Edits to a minibinder for a MarR family transcriptional regulator

Target sequence: MTITQPEHAIDLARRALAREDLGRLDYFRALQEAVQSGLQQRDIARALQITQSAVSQALTRAASRGVQAIPEGFSGASPFEIAERYAAGDIDRDEMIRQLSAWPYVKAPDHTEQLSREWKAILPPNPPGTFDEVGEAFDKGLIDGDAYDIILDASEDAPDSP

Starting binder: MFEGLSDEYLIAILHILYRRAKREGMKEEAVEEFLELVRYIVNNAEPEYRIIAYRFLEWVNKYRRR

Predicted starting complex, target first:
């Protein structure tokens, strides 16, 4: 049986992919903070030993990706990023569950009854910051089903929304 | 019934049906509707989406155990 070895290799790759994305986000935030503190792009470029054009391009990508500061009390600026922090090993499972259970999710329209009646209904995608990001994390294997369920229960405290 | 829907859309529906089943206390009717979709995805979807459905099925089976 080779399940243990292939599963370990996939887990290592998943961790590495999360770490790569997080490294990019951390870099973008650091650049944004440097500019906000009054540093000129040329001085940033000199300090980092890269071109000013590279700094400018990174700041443009940070803006286009909508990179935001990590809110106080959390390890990421979105539910998906918090799940990446866990998958990369930056926070443990209990901390991931605590943070995602405490996250202030944007409420999304509840399409459950419409979908149970007609499968061909075309529904708009949910806005950013909804619980769908936790579902995406589960789909990608970043979090386990027990964690997903605990976080879902915490998020459903008051689900009524016209 | 599911014919003509993309695999990604079927996964979105699967998440919605799971949440509904949880809200209804995993009542048999809601669970059966969810399982019908799981079986459709397992038999018809591309492999990467089948994996997601299997993870859901494995989890639901543990949840229903007493």
């Amino acid at each position: 049986m080779t399940i243990t070895q292939p599963e370990h290799a996939i887990d290592l790759a998943r961790r590495a992919l999360a770490r790569e994305d997080l490294g990019r986000l951390d870099y973008f935030r650091a650049l944004q903070e440097a500019v906000q503190s009054g540093l000129q792009q040329r001085d940033i470029a000199r300090a980092l030993q890269i071109t000013q054009s590279a700094v400018s391009q990174a700041l443009t990508r940070a803006a286009s990706r909508g990179v935001q500061a990590i809110p106080e009390g959390f390890s990421g600026a979105s539910p998906f990023e918090i799940a990446e922090r866990y998958a990369a090993g930056d926070i443990d499972r209990d901390e991931m569950i605590r943070q995602l259970s405490a996250w202030p999710y944007v409420k999304a329209p509840d399409h459950t009854e419409q979908l149970s009646r007609e499968w061909k209904a075309i529904l708009p995608p949910n806005p950013p910051g909804t619980f769908d990001e936790v579902g995406e994390a589960f789909d990608k294997g970043l979090i386990d089903g027990d964690a997903y369920d605990i976080i879902l229960d915490a998020s459903e405290d008051a689900p009524d929304s016209p | 019934m599911f014919e003509g829907l993309s695999d990604e859309y079927l996964i979105a529906i699967l998440h919605i049906l799971y949440r509904r089943a949880k809200r209804e206390g995993m009542k048999e009717e809601a669970v059966e509707e969810f399982l019908e979709l799981v079986r459709y995805i397992v038999n018809n979807a591309e492999p990467e989406y089948r994996i997601i459905a299997y993870r859901f099925l494995e989890w639901v089976n543990k949840y229903r155990r007493r």

All structures and outcomes here are predictions from a structural model, plausible but never measured.

1. Is my colleague right that the binder edit K22R weakens binding? Prediction: no, binding is comparable, and the starting design stays. In the binder's first helix, Arg22 copies the lysine, forming salt bridges with target Asp149 and Asp153 and resting against Leu152. Either long, positive side chain seems to suit this acidic patch.

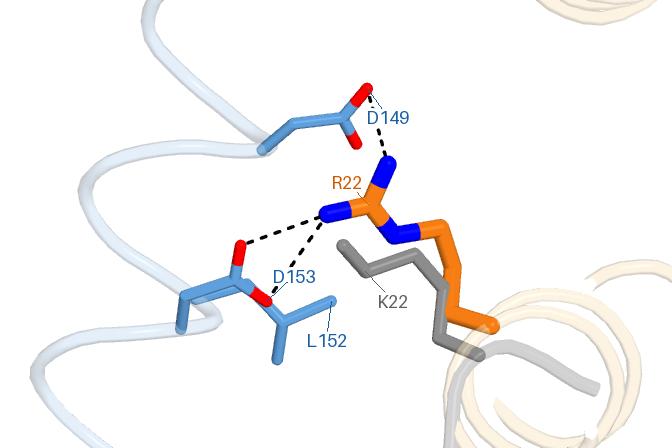
K22R beside target Asp149, Leu152 and Asp153, with the old side chain gray, the new one orange and target residues blue. The close-ups each come from a single predicted structure, whose polar contacts are dashed; the discussion ignores those that don't recur across predictions.

2. Would F56L be worth keeping? Prediction: not especially; binding barely changes. Leucine in the binder's third helix meets target Phe138 as phenylalanine does, so that contact apparently needs no aromatic ring. Binder Arg23 loses its salt bridge to target Asp110 at no evident cost.

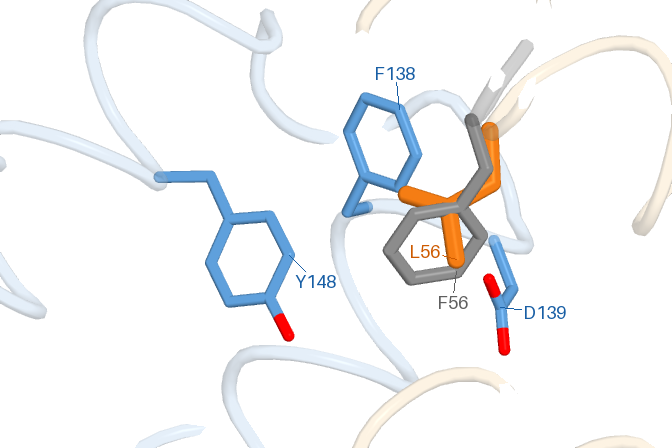
F56L with target Phe138, Asp139 and Tyr148.

3. Is W59E likely to reinforce the interaction? Prediction: yes, and this mutant becomes the best design so far. Binder Trp59, in the third helix, lies against target Gly145, Asp146 and Asp149. Glutamate keeps the glycine contact but puts negative charge near those aspartates, which should repel it. The contacts do not explain the gain.

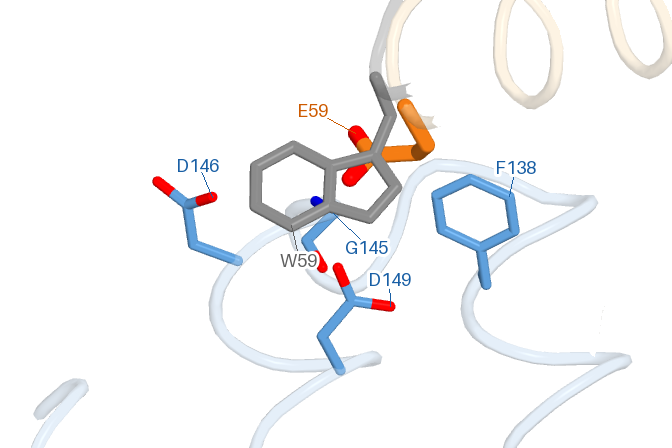
W59E with target Phe138, Gly145, Asp146 and Asp149.

4. Does K22R with F56W bind more poorly than the best design so far, as my colleague thinks? Prediction: no, it binds more strongly, and both edits carry forward. Binder Arg22 adds a salt bridge to target Asp149 and contact with Leu152. Trp56 reaches beyond target Phe138 to Gly135 and Tyr148, and hydrogen-bonds to Asp139, as phenylalanine cannot. Since K22R was neutral earlier, tryptophan is the likelier contributor, though it is never added alone.

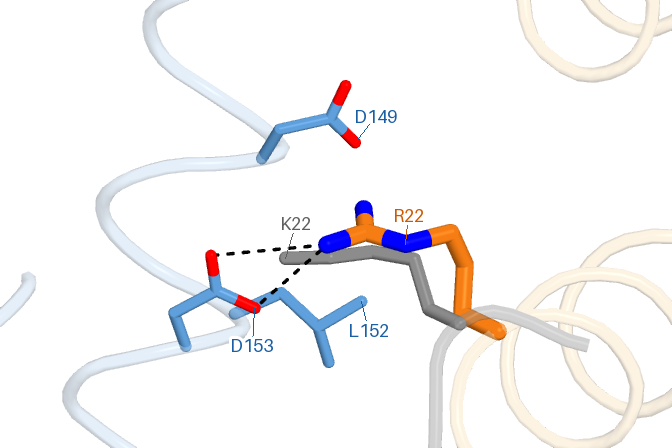
K22R with target Asp149, Leu152 and Asp153.

5. If Y63A were adopted, would it help binding? Prediction: binding hardly moves, so tyrosine stays. Near the binder's C-terminus, Tyr63 hydrogen-bonds to target Asp149, whereas alanine makes no lasting contact. The bond appears dispensable, perhaps because binder Arg22 also engages that aspartate.

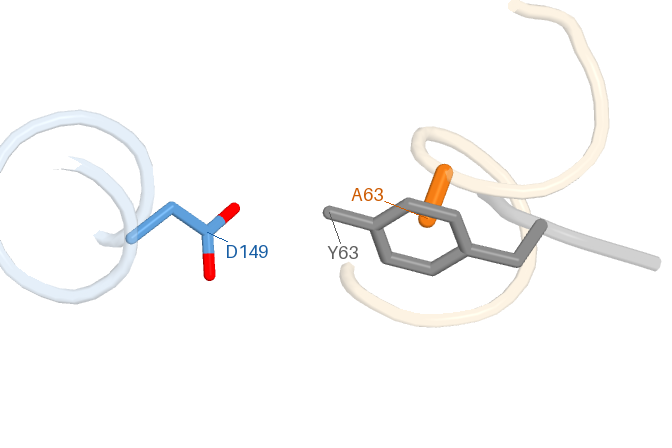
Y63A with target Asp149.

6. Are R23N and W56L together likely to strengthen the interaction? Prediction: no, they likely undermine it, and are dropped. Binder position 23, in the first helix, only grazes the target with either residue. Leu56 keeps target Phe138 but gives up Gly135, Tyr148 and the hydrogen bond to Asp139. That loss is the more plausible cause, although the edits are not separated.

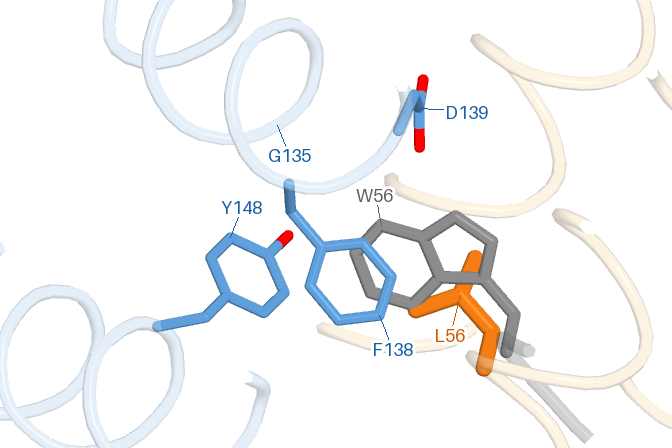
W56L with target Gly135, Phe138, Asp139 and Tyr148.

7. My colleague expects L5I with R19Q to weaken binding; do you agree? Prediction: no, binding is similar, and neither is kept. Ile5, in the binder's opening loop, gains contact with target Lys120. In the first helix, Gln19 retains target Leu152 but trades arginine's Phe131 contact and Asp132 salt bridge for a hydrogen bond to Tyr148. Gains and losses may cancel.

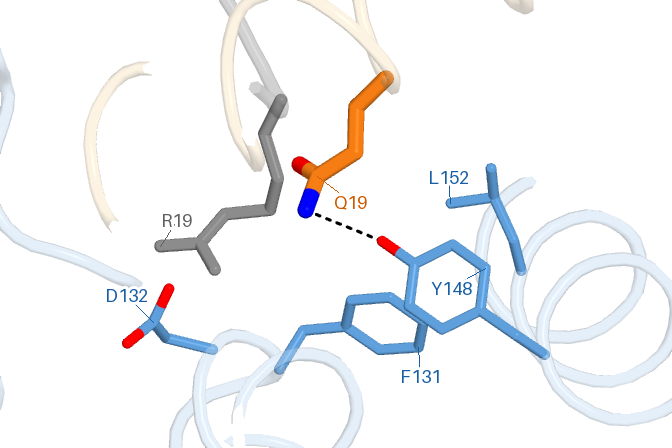
R19Q with target Phe131, Asp132, Tyr148 and Leu152.

8. Would R20L, E33D, E36P and R55K be worth adopting together? Prediction: not especially; binding stays about level. Binder position 20 only skims the target either way. In the second helix, Asp33 loses glutamate's contact with target Trp119, and position 36 remains unengaged. In the third, Lys55 preserves arginine's hydrogen bond to the target Phe138 backbone and adds contact with Asp139, suggesting that either donor fits.

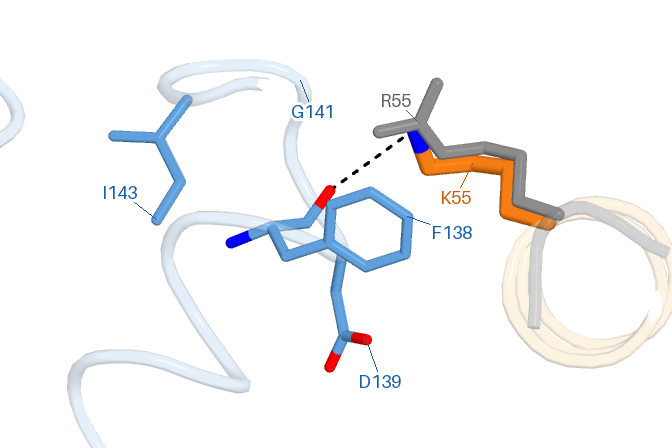
R55K with target Phe138, Asp139, Gly141 and Ile143.

9. Should E36P with K62L reinforce the interaction? Prediction: no, it is likely left as is, and neither edit stays. Binder Pro36 again makes no lasting contact. Leu62, late in the third helix, cannot keep lysine's salt bridge to target Asp146. Binder Arg23 gains one with target Glu156, which may compensate.

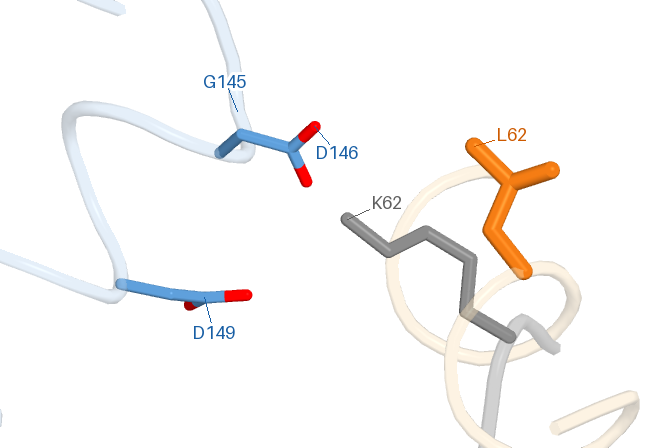
K62L with target Gly145, Asp146 and Asp149.

10. Is it true, as my colleague suspects, that H15R binds more poorly? Prediction: no, binding is comparable, and histidine stays. In the binder's first helix, His15 hydrogen-bonds to target Asp132 and Asp139. Arginine forms salt bridges with these and Glu136 while still touching Gly135. The charges match, but histidine may already serve this patch adequately.

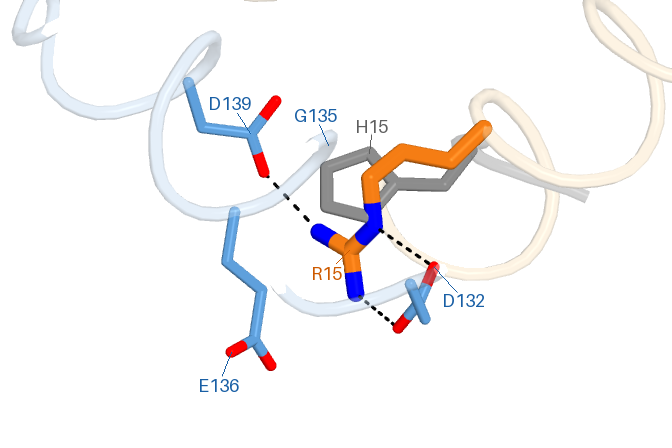
H15R with target Asp132, Gly135, Glu136 and Asp139.

11. Would I13L earn its place? Prediction: not on its own; binding is almost unchanged. Binder Ile13, in the first helix, brushes target Leu123, while leucine settles against Trp119. This swap between similar nonpolar side chains changes the partner without evident benefit.

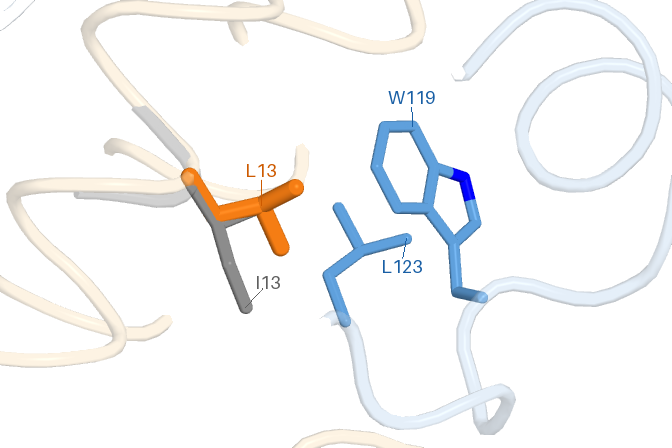
I13L with target Trp119 and Leu123.

12. Is the interaction likely to be tightened by I11V with L17N? Prediction: no, it stays much the same, and both are set aside. In the binder's first helix, either residue at position 11 merely grazes target Asp139. Asn17 meets target Trp119, where leucine has no lasting contact. Neither position seems to carry much weight in this design.

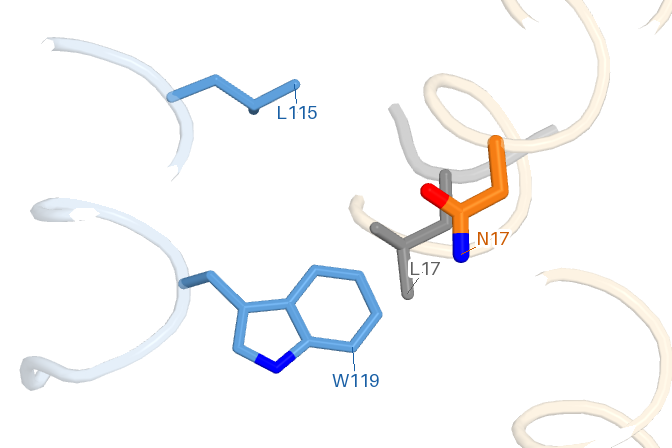
L17N with target Leu115 and Trp119.

13. Does A12Q with W56R weaken binding, as my colleague believes? Prediction: yes, and the mutant is discarded. Gln12, in the binder's first helix, makes only glancing contacts, like alanine. Arg56 still meets target Phe138 and Tyr148, forms a salt bridge with Asp139 and hydrogen-bonds to the Gly135 backbone. Charge may be a poor substitute for tryptophan's broad ring, but Gln12 could share the blame.

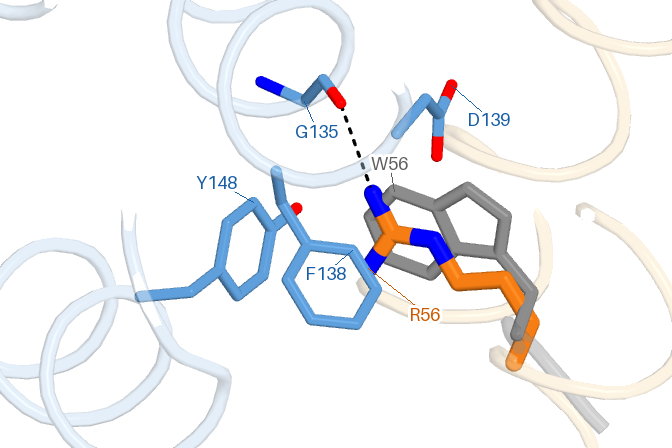
W56R with target Gly135, Phe138, Asp139 and Tyr148.

14. Would H15N, R22Y, R55L and K62Y be worth keeping together? Prediction: no, binding declines sharply, and they are dropped. The model cannot place this mutant reliably, so its contacts are unknown. The replaced binder residues engage target Asp132 and Asp139 (His15), Asp149 and Asp153 (Arg22), the Phe138 backbone (Arg55) and Asp146 (Lys62). Removing so much positive charge opposite an acidic surface may be the cause.

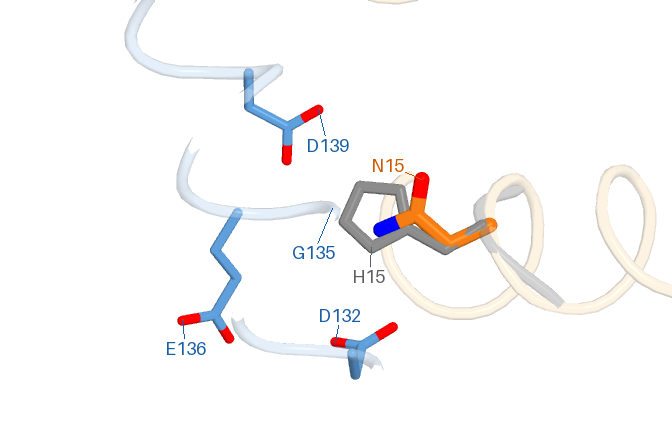
H15N, laid onto the earlier design's pose, with target Asp132, Gly135, Glu136 and Asp139.

15. Are R20Q, I52V, R55A and E59A likely to reinforce the interaction? Prediction: no, it is about the same, and none is retained. Binder Gln20 stays marginal, and Val52, in the third helix, keeps isoleucine's contact with target Asp139. Ala55 still touches target Phe138 but loses the backbone hydrogen bond. Ala59 gives up target Gly145 and removes a negative charge near Asp149, possibly offsetting those losses.

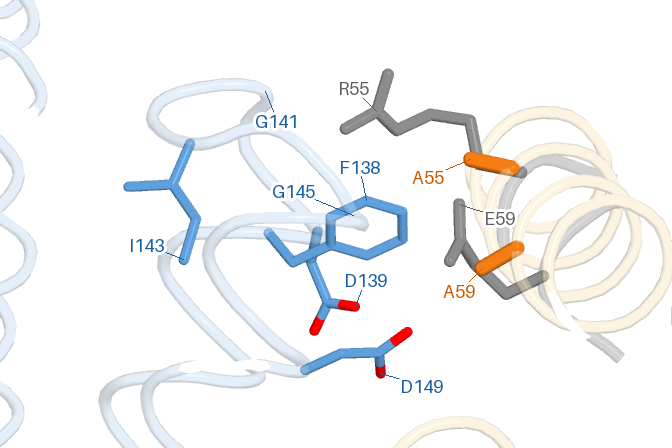
R55A and E59A with target Phe138, Asp139, Gly141, Ile143, Gly145 and Asp149.

16. My colleague thinks Y9Q, H15K, R22L and E59R together bind more poorly; is that so? Prediction: no, binding is comparable, and the best design so far stands. In the binder's first helix, Gln9 loses tyrosine's hydrogen bond to the target Leu123 backbone, and Leu22 forfeits arginine's salt bridges. However, Lys15 pairs with target Asp132 and Asp139, and Arg59 with Asp146 and Asp149. Positive charge gained at these positions may make up for the losses.

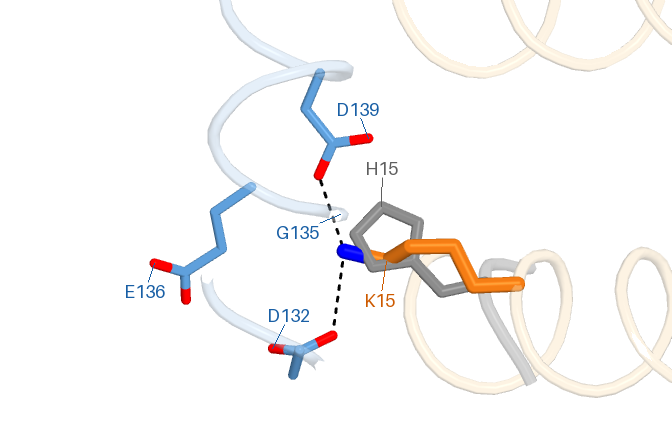
H15K with target Asp132, Gly135, Glu136 and Asp139.

17. If H15Y and I52E were adopted, would binding benefit? Prediction: no, it falls steeply, and both are rejected. No trustworthy complex emerges, so any explanation is tentative. Binder His15 and Ile52 both touch target Asp139. Tyrosine may crowd that site, and glutamate may repel the aspartate; either could be responsible.

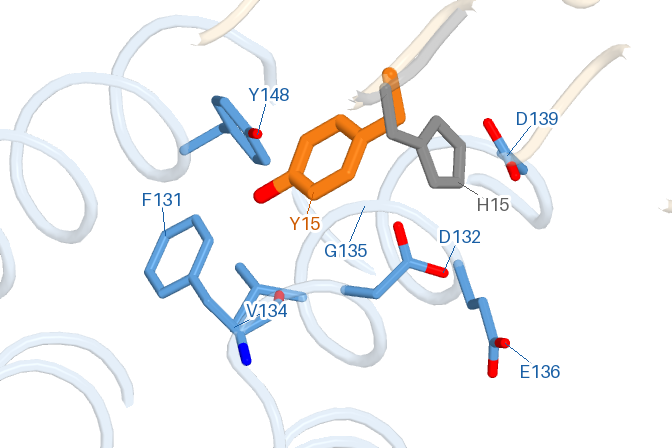
H15Y, laid onto the earlier design's pose, with target Phe131, Asp132, Val134, Gly135, Glu136, Asp139 and Tyr148.

18. Is the interaction likely to be reinforced by A12L, I13L, H15R and I16E? Prediction: yes, and all four carry forward. Along the binder's first helix, Leu12 and Leu13 exchange glancing contacts for packing against target His111, and Arg15 forms salt bridges with target Asp132, Glu136 and Asp139. Glu16 gives up isoleucine's contact with target Leu115 but hydrogen-bonds to the backbone of His111 and Thr112, despite the nearby negative Asp110. I13L and H15R were each neutral alone, so the gain probably involves A12L, I16E or the combination.

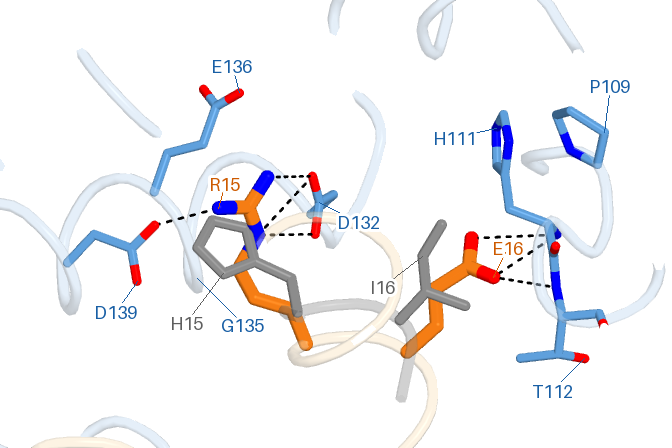
H15R and I16E with target Pro109, His111, Thr112, Asp132, Gly135, Glu136 and Asp139.

This last mutant is the best overall, predicted to bind far better than the starting design. It carries A12L, I13L, H15R, I16E, K22R, F56W and W59E.

Final binder: MFEGLSDEYLILLLRELYRRARREGMKEEAVEEFLELVRYIVNNAEPEYRIIAYRWLEEVNKYRRR

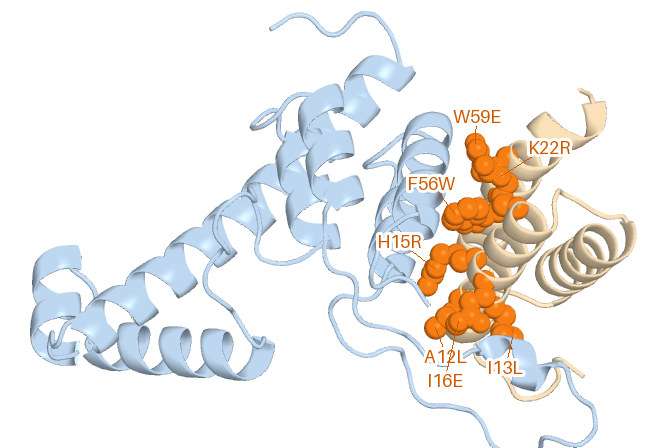
The whole final complex, with the target pale blue, the binder pale orange and side chains that differ from the start as orange spheres.

For this target, the predictions favor a binder whose first and third helices cover an acidic surface and its nonpolar patches. Binder position 15 suits histidine, arginine or lysine facing target Asp132 and Asp139, and Arg19 and Arg22 extend the charge pairing across target Asp132, Asp149 and Asp153. Tryptophan is favored at binder position 56, spanning target Gly135, Phe138 and Tyr148 while hydrogen-bonding to Asp139. Around target His111, the favored combination is leucines at binder positions 12 and 13 with a glutamate at 16 that accepts backbone hydrogen bonds. At binder position 59, glutamate is predicted to beat tryptophan, though alanine and arginine are tolerated in combinations.

The predictions argue against stripping several positive charges at once. They also caution against leucine or arginine in place of binder Trp56, asparagine or tyrosine at 15, and glutamate at 52, although each of these loses ground only in the company of other edits.